Learning from an in silico minibinder against an Hsp90 ATPase activator-like domain

The surface that the binder covers is mostly greasy: tryptophan, phenylalanine, proline and methionine side chains from loops and strands, with a few helix residues beside them. Charge sits around this patch, with an arginine on one side and several acidic residues on the other. The target is the activator of Hsp90 ATPase homologue 1/2-like C-terminal domain-containing protein from Leifsonia. The binder is a 74-residue helical minibinder whose second and fourth helices, with the loop before the fourth, face the target. Everything here, structures and outcomes alike, is computed; nothing has been measured in an assay.

Target sequence: MGEHTARVTRTLGADRERVWRAFVSQEELASWFWPPRFQTVATVDATAGSAWSIRSAPTAMGASGVVVEADEPSRIVLTWRWDGEDDETRVTVGFAEAATESAPGAERVSVPGTVLTVVHDGFGTAEAAADHVEGWEDCLARLGVHFDSQRNV

Starting design: LEEEISKLNPVKKRDVGALIKYLEKNFRDKELALRAIEGFVALLQATDNPYAWMRYFDAVFQLAEEERKAREAQ

Co-folded model of the target and the binder:
Amino acid sequence: MGEHTARVTRTLGADRERVWRAFVSQEELASWFWPPRFQTVATVDATAGSAWSIRSAPTAMGASGVVVEADEPSRIVLTWRWDGEDDETRVTVGFAEAATESAPGAERVSVPGTVLTVVHDGFGTAEAAADHVEGWEDCLARLGVHFDSQRNV
Amino acid sequence: LEEEISKLNPVKKRDVGALIKYLEKNFRDKELALRAIEGFVALLQATDNPYAWMRYFDAVFQLAEEERKAREAQ
Repeated sequence: MGEHTARVTRTLGADRERVWRAFVSQEELASWFWPPRFQTVATVDATAGSAWSIRSAPTAMGASGVVVEADEPSRIVLTWRWDGEDDETRVTVGFAEAATESAPGAERVSVPGTVLTVVHDGFGTAEAAADHVEGWEDCLARLGVHFDSQRNV
Repeated sequence: LEEEISKLNPVKKRDVGALIKYLEKNFRDKELALRAIEGFVALLQATDNPYAWMRYFDAVFQLAEEERKAREAQ
């Protein structure tokens, strides 16, 4: 068990079921997860025991692992190993409803949203964890843009 | 440069080979492609940070697009 953890949180203007699909639809995941020029290909099946992978042929970068837990639409746990590396780490993605402070009994006007939390643990150094904080921040910013492009008409 | 690339471990050498082919295909100026390849070899030796690599690739791919755009405007 690595001693260092990367933790990133982002609030998104889509409900949990919509955000869940962005992670478990392999074509959609490939469209936002890495920079658009990477020609990314992803394989994912959100079922415990299933393999997942993401790869960019032009960069020869890739990562893969196993889905440990998939509790739709609330939580995914997977293992993570970069191609060419021996170290295995663990990623937990949490999808919490973004609570609007609704007045009880008032009109139920909710603004559906998701607080997305990524916890990536098992790093052998604090530097590796910090690198992955920056990496996940960039990744989730692309997810934010992904949802904005579908609503910025 | 090819001899420096061959000193990388076999996995990284194979990965750089794919990048070389991509850059040769996408840069019209082969001197710029060579410099991009040399820069990546140096980066592989300097850091294990995959996001530093990713940022480098994104920048290089953007440069390749800008180079093509400039040539077409000629």

The starting design is the first reference. Each round changes one or two binder residues and compares the result with the reference, which is replaced only when a variant is predicted to bind better.

The first round makes the change Asp58Ala in the fourth helix of the binder. Asp58 lies against target Pro35 and forms a salt bridge with target Arg37. Predicted affinity falls sharply, and the reference stays. The model no longer places the binder reliably, so no new contacts can be read. The likely reason is the loss of the negative charge that faces Arg37.

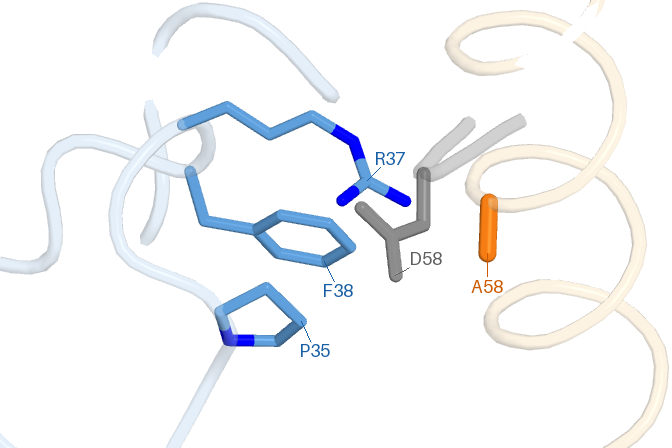
Close-up of Asp58Ala, with the old side chain in gray, the new one in orange and target residues Pro35, Arg37 and Phe38 in blue. The close-ups each come from a single predicted structure, whose polar contacts are dashed; the description keeps to bonds found in a majority of the models.

The next round turns to Tyr51, near the start of the same helix, with the change Tyr51Leu. The tyrosine rests on target Trp82, His132 and Gly135. The change is predicted to be strongly deleterious and is not kept. Leu51 still meets Trp82 and His132 and adds Asp131, but contact with Gly135 goes, and elsewhere Tyr22 loses Pro58 while Phe57 loses Phe38 and Met61. A plausible reason is that leucine is smaller and lacks the aromatic ring.

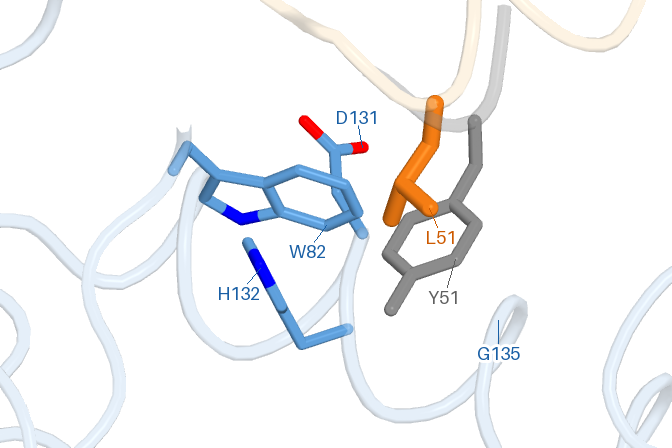
Close-up of Tyr51Leu beside target residues Trp82, Asp131, His132 and Gly135.

Met54Lys follows, one helix turn further along. Met54 sits in the greasy centre of the interface, touching target Trp34, Pro35, Phe38 and Met61. Predicted binding is greatly reduced, so the reference is unchanged. The variant has no dependable pose, and its contacts are unknown. Putting a positive charge among these nonpolar side chains is probably costly.

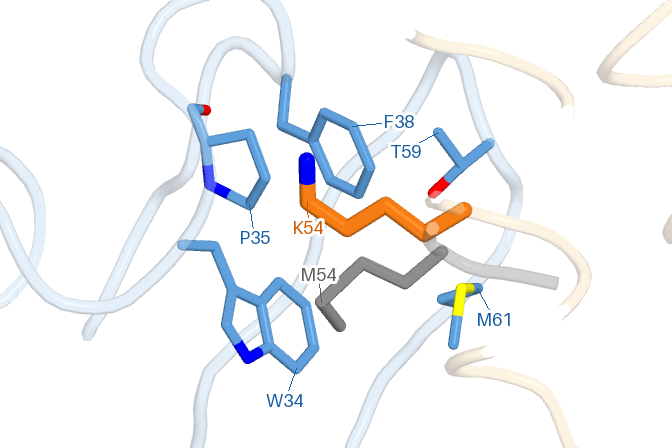
Close-up of Met54Lys, laid onto the pose of the earlier design, with target residues Trp34, Pro35, Phe38, Thr59 and Met61.

Tyr51 is changed again, this time as Tyr51Ser, from the same reference and therefore with the same contacts to Trp82, His132 and Gly135 at stake. The change is predicted to diminish binding by a wide margin, and it is dropped. The model cannot settle on a placement. Serine is small and polar, so it probably cannot replace the broad aromatic surface of tyrosine.

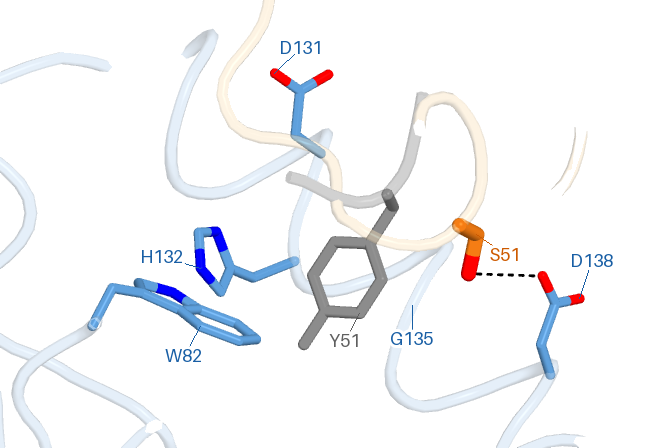
Close-up of Tyr51Ser, with target residues Trp82, Asp131, His132, Gly135 and Asp138.

Two changes come together in the next round: Tyr22Phe in the second helix and Asn49Tyr in the loop before the fourth. Tyr22 lies on target Pro58, while Asn49 packs against target Asp131 and hydrogen-bonds to it. Predicted affinity drops heavily for the pair, and the reference remains. Phe22 keeps no lasting contact with the target. Tyr49 reaches the backbone of Asp131 with a hydrogen bond and also touches His132, but Tyr51 shifts from His132 to Asp138, and the salt bridge from Glu65 to Arg37 is lost. The larger side chain at position 49 may crowd Tyr51, though the pair does not show which change does the harm.

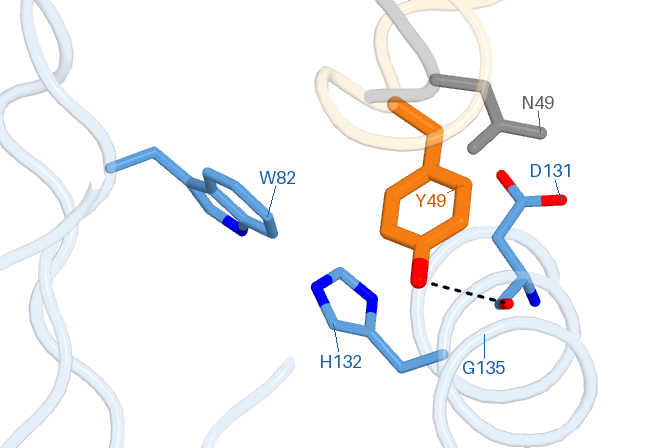
Close-up of Asn49Tyr, with target residues Trp82, Asp131, His132 and Gly135.

Phe61Gln comes next, in the second half of the fourth helix. Phe61 covers target Arg37, Phe38, Pro58 and Thr59. The change is predicted to be severely deleterious, and the design goes back to the reference. No reliable pose is left to inspect. Glutamine is polar and has no ring, which probably suits this largely nonpolar contact poorly.

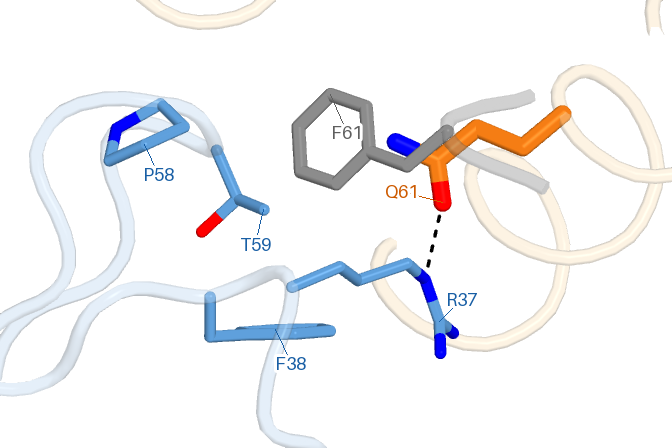
Close-up of Phe61Gln, with target residues Arg37, Phe38, Pro58 and Thr59.

The following round pairs Ala18Trp, in the second helix, with Phe61His. Ala18 only grazes target Ala57 and Pro58, whereas Phe61 makes the broad contact just described. Predicted binding is much reduced, and neither change is carried forward. The complex is not modelled with confidence. Histidine keeps a ring but is more polar than phenylalanine, and tryptophan is far bulkier than alanine; either could contribute, and the round cannot separate them.

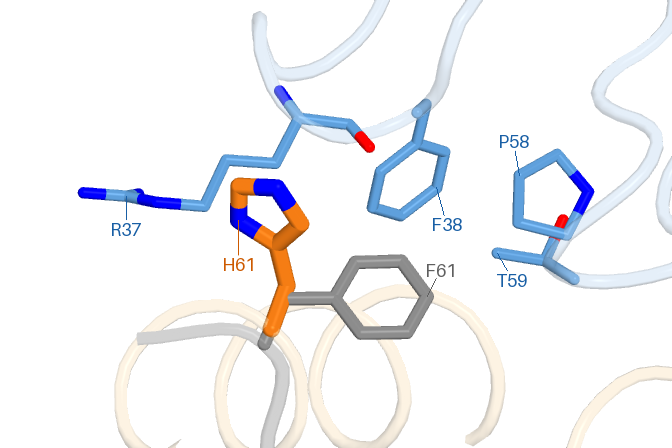
Close-up of Phe61His, laid onto the pose of the earlier design, with target residues Arg37, Phe38, Pro58 and Thr59.

Another pair combines Asn49Tyr with Phe61Tyr. In the reference, Asn49 holds target Asp131, and Phe61 covers Arg37, Phe38, Pro58 and Thr59. Together they are predicted to weaken binding greatly, so the reference stands. Once more the pose is too uncertain to give contacts, and the loss cannot be assigned to one change.

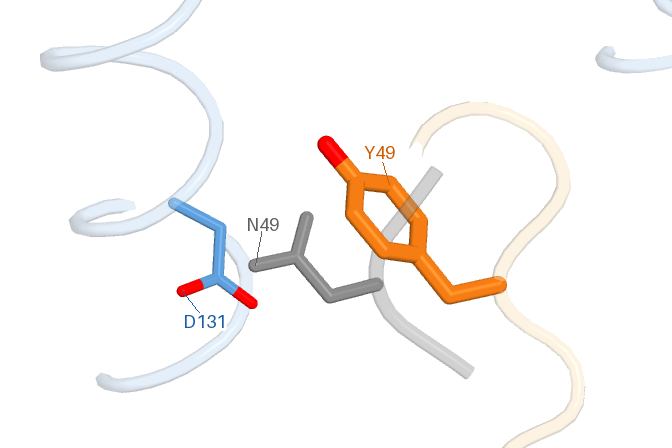
Close-up of Asn49Tyr, laid onto the pose of the earlier design, with target residue Asp131.

Leu19Trp and Phe57Asn are then tried together. Leu19, in the second helix, makes only slight contact with target Pro58; Phe57, in the fourth, packs against target Phe38, Thr59 and Met61. Predicted affinity falls a long way, and the pair is discarded. The new contacts cannot be trusted. Replacing a large nonpolar ring with a small polar side chain at position 57 is one likely cause, but the added bulk at position 19 may matter too.

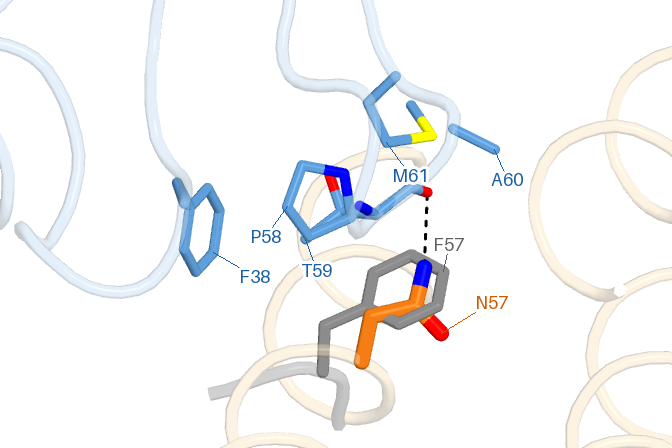
Close-up of Phe57Asn, with target residues Phe38, Pro58, Thr59, Ala60 and Met61.

Phe61Tyr now appears alone, a change that adds just one hydroxyl group to the side chain resting on Arg37, Phe38, Pro58 and Thr59. Even so, it is predicted to be highly deleterious, and the reference keeps its phenylalanine. Tyr61 still touches Arg37 and Pro58 but not Phe38 or Thr59, and Tyr22 and Phe57 lose contacts with Pro58 and Met61 respectively. The added polar group probably fits badly in this greasy setting.

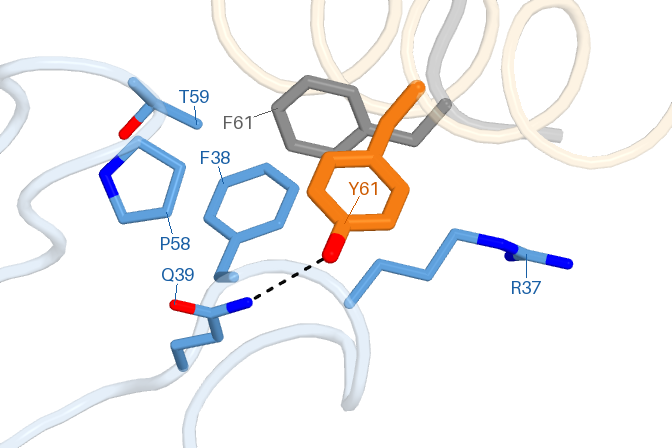
Close-up of Phe61Tyr, with target residues Arg37, Phe38, Gln39, Pro58 and Thr59.

The next pair is Leu19Thr and Glu65Asp. Leu19 brushes target Pro58, and Glu65, towards the end of the fourth helix, forms a salt bridge with target Arg37. Predicted binding is reduced, less drastically than in the rounds so far, and the reference is kept. Thr19 hydrogen-bonds to the backbone of Pro58, Asp65 retains the salt bridge, and Tyr22 gains a hydrogen bond to Gln39. These contacts do not explain the loss.

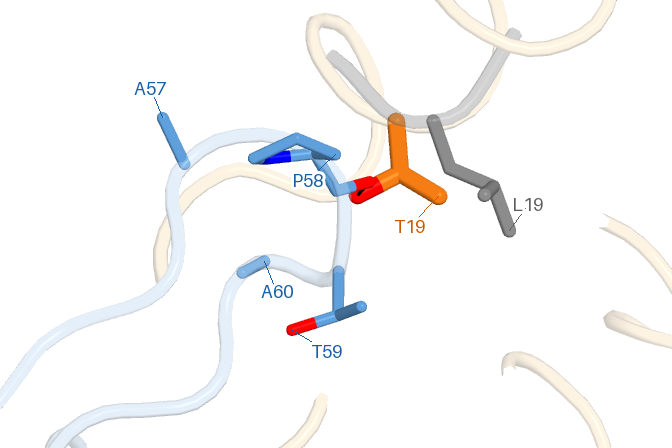
Close-up of Leu19Thr, with target residues Ala57, Pro58, Thr59 and Ala60.

Trp53Tyr and Gln62Lys, both in the fourth helix, are changed together. Trp53 packs on target Met61, and Gln62 lies against target Arg37. The pair is predicted to boost binding strongly and becomes the new reference. Tyr53 stays on Met61. Lys62 stays beside Arg37 despite their like charges, which would not be expected to help. Arg14 now meets Ala60, Ala18 meets Thr59 and Tyr51 adds Asp131, while Tyr22 leaves Pro58. These extra contacts may account for the gain, but the share of each change is unknown.

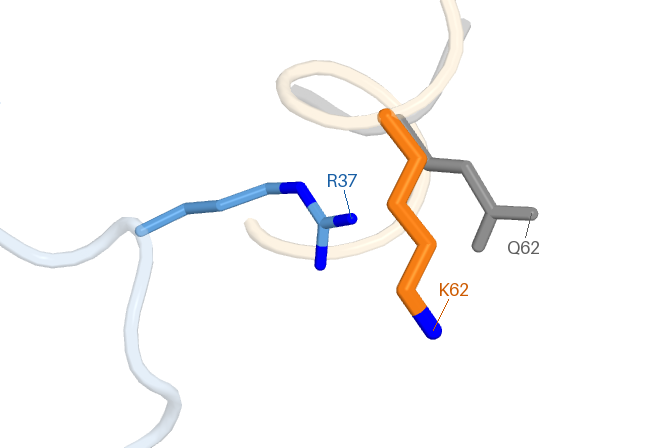
Close-up of Gln62Lys, with target residue Arg37.

From this new reference, Pro50Lys alters the first part of the fourth helix, where Pro50 packs on target Trp82 and His132. Predicted binding is essentially unchanged, and the reference keeps its proline. Lys50 remains on Trp82 and forms a salt bridge with target Glu85, but His132 is no longer touched, and Phe57 loses Met61. The new charge pairing probably offsets the lost packing.

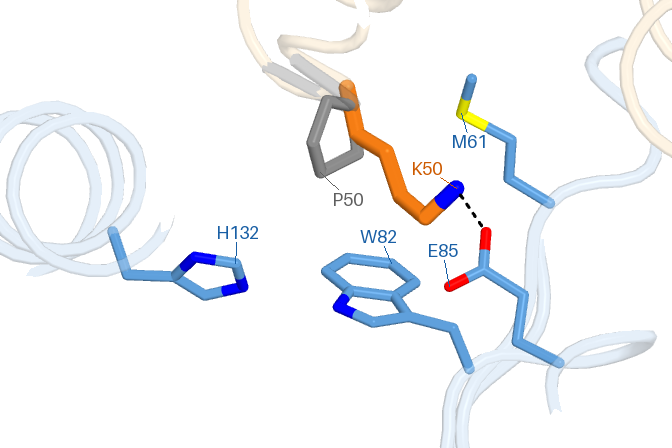
Close-up of Pro50Lys, with target residues Met61, Trp82, Glu85 and His132.

Leu19Phe returns to the second helix. In the current reference, Leu19 has no lasting contact with the target. The change is predicted to impair binding badly and is rejected. Phe19 gains only a faint touch on Pro58, while nearby Arg14 loses its packing on Ala60 and its hydrogen bonds to the backbone of Ala60 and Asp83. The larger ring may disturb how this helix sits.

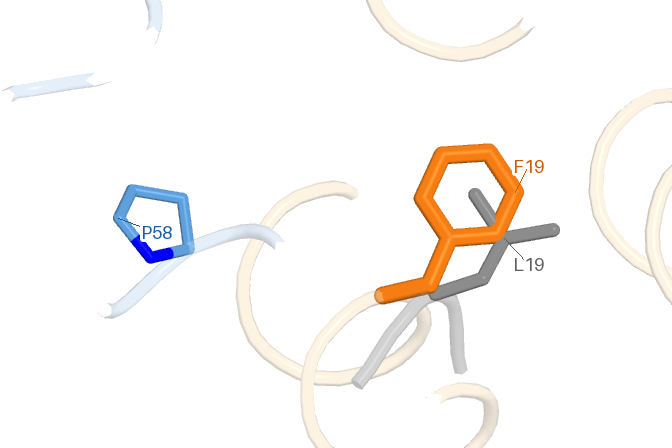
Close-up of Leu19Phe, with target residue Pro58.

Arg14Tyr and Asp58Phe are tested together. Arg14 packs on target Ala60 and hydrogen-bonds to the backbone of Ala60 and Asp83; Asp58 pairs with target Arg37 and touches Phe38. Predicted affinity falls steeply, leaving the reference in place. The model offers no secure pose. Both changes remove a charged side chain, and losing the negative charge opposite Arg37 is a likely part of the problem, though the effects are not separated.

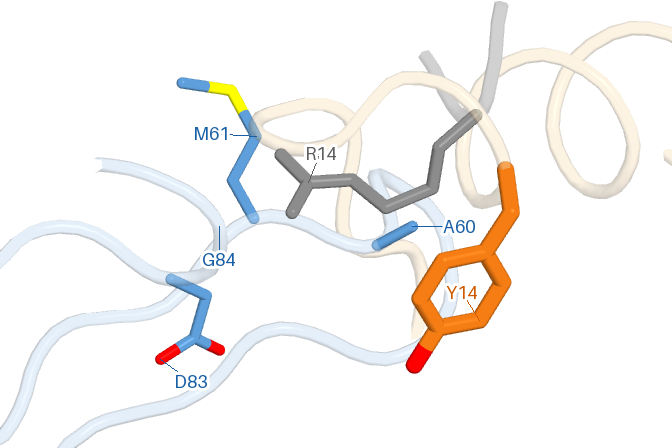
Close-up of Arg14Tyr, laid onto the pose of the earlier design, with target residues Ala60, Met61, Asp83 and Gly84.

Asp15Ile changes the neighbouring position in the second helix, where Asp15 comes only lightly against target Thr59 and Met61. The change is predicted to be beneficial, and the variant becomes the reference. Ile15 packs firmly on Met61, although Arg14 loses its hydrogen bonds to the backbone of Ala60 and Asp83, and Phe57 loses Met61. A nonpolar side chain probably suits Met61 better than a charged one, enough to outweigh those losses.

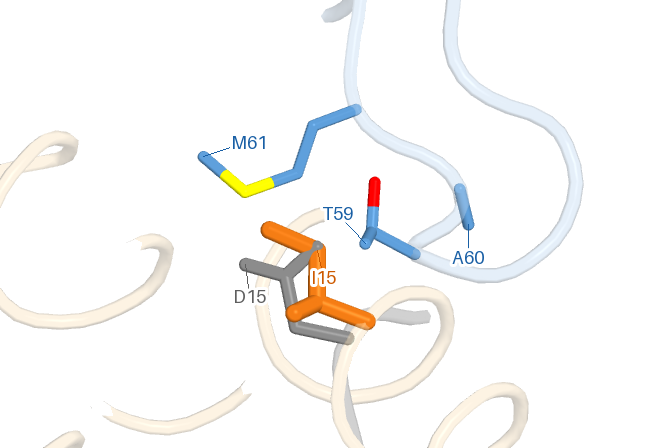
Close-up of Asp15Ile, with target residues Thr59, Ala60 and Met61.

This last reference is the best design overall. It carries Asp15Ile, Trp53Tyr and Gln62Lys, and its predicted affinity is far above that of the starting design.

Final design: LEEEISKLNPVKKRIVGALIKYLEKNFRDKELALRAIEGFVALLQATDNPYAYMRYFDAVFKLAEEERKAREAQ

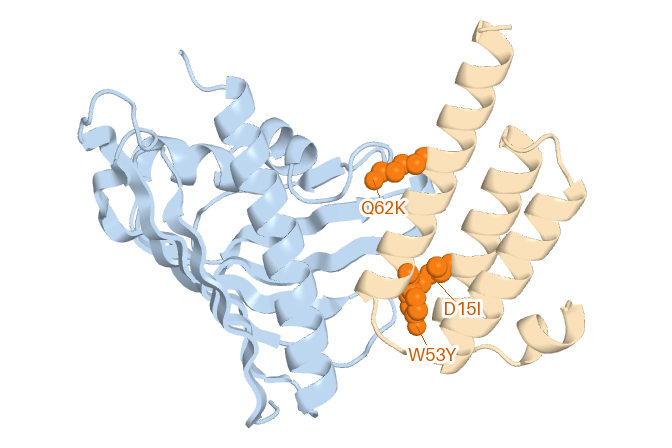
The whole final complex, with the target in pale blue, the binder in pale orange and the side chains that differ from the start shown as orange spheres.

The predictions favor a binder that lays a nonpolar fourth helix across the target's greasy patch and frames it with well-placed charge. Position 61 wants phenylalanine against Arg37, Phe38, Pro58 and Thr59; glutamine and even tyrosine are costly there on their own. Position 54 wants an uncharged, nonpolar side chain such as methionine among Trp34, Phe38, Met61 and Trp82. Position 51 wants tyrosine beside Trp82, Asp131, His132 and Gly135, since neither leucine nor serine replaces it. Position 58 wants a negative charge near Arg37: alanine alone is harmful, and phenylalanine fails in a pair. Glu65 also pairs with Arg37 in the final model.

On the second helix, a nonpolar side chain at position 15 is favored for packing on Met61. Position 19 is best left as leucine: phenylalanine alone is harmful, while threonine and tryptophan do poorly only in pairs. Position 50 tolerates either proline or lysine. Other lessons are less certain. Asn49 and Phe57 look worth keeping, but their replacements were tried only alongside other changes, and the benefit of Tyr53 and Lys62 belongs to the pair. Above all, avoid polar or charged groups in the greasy centre, and avoid removing the negative charge that faces Arg37.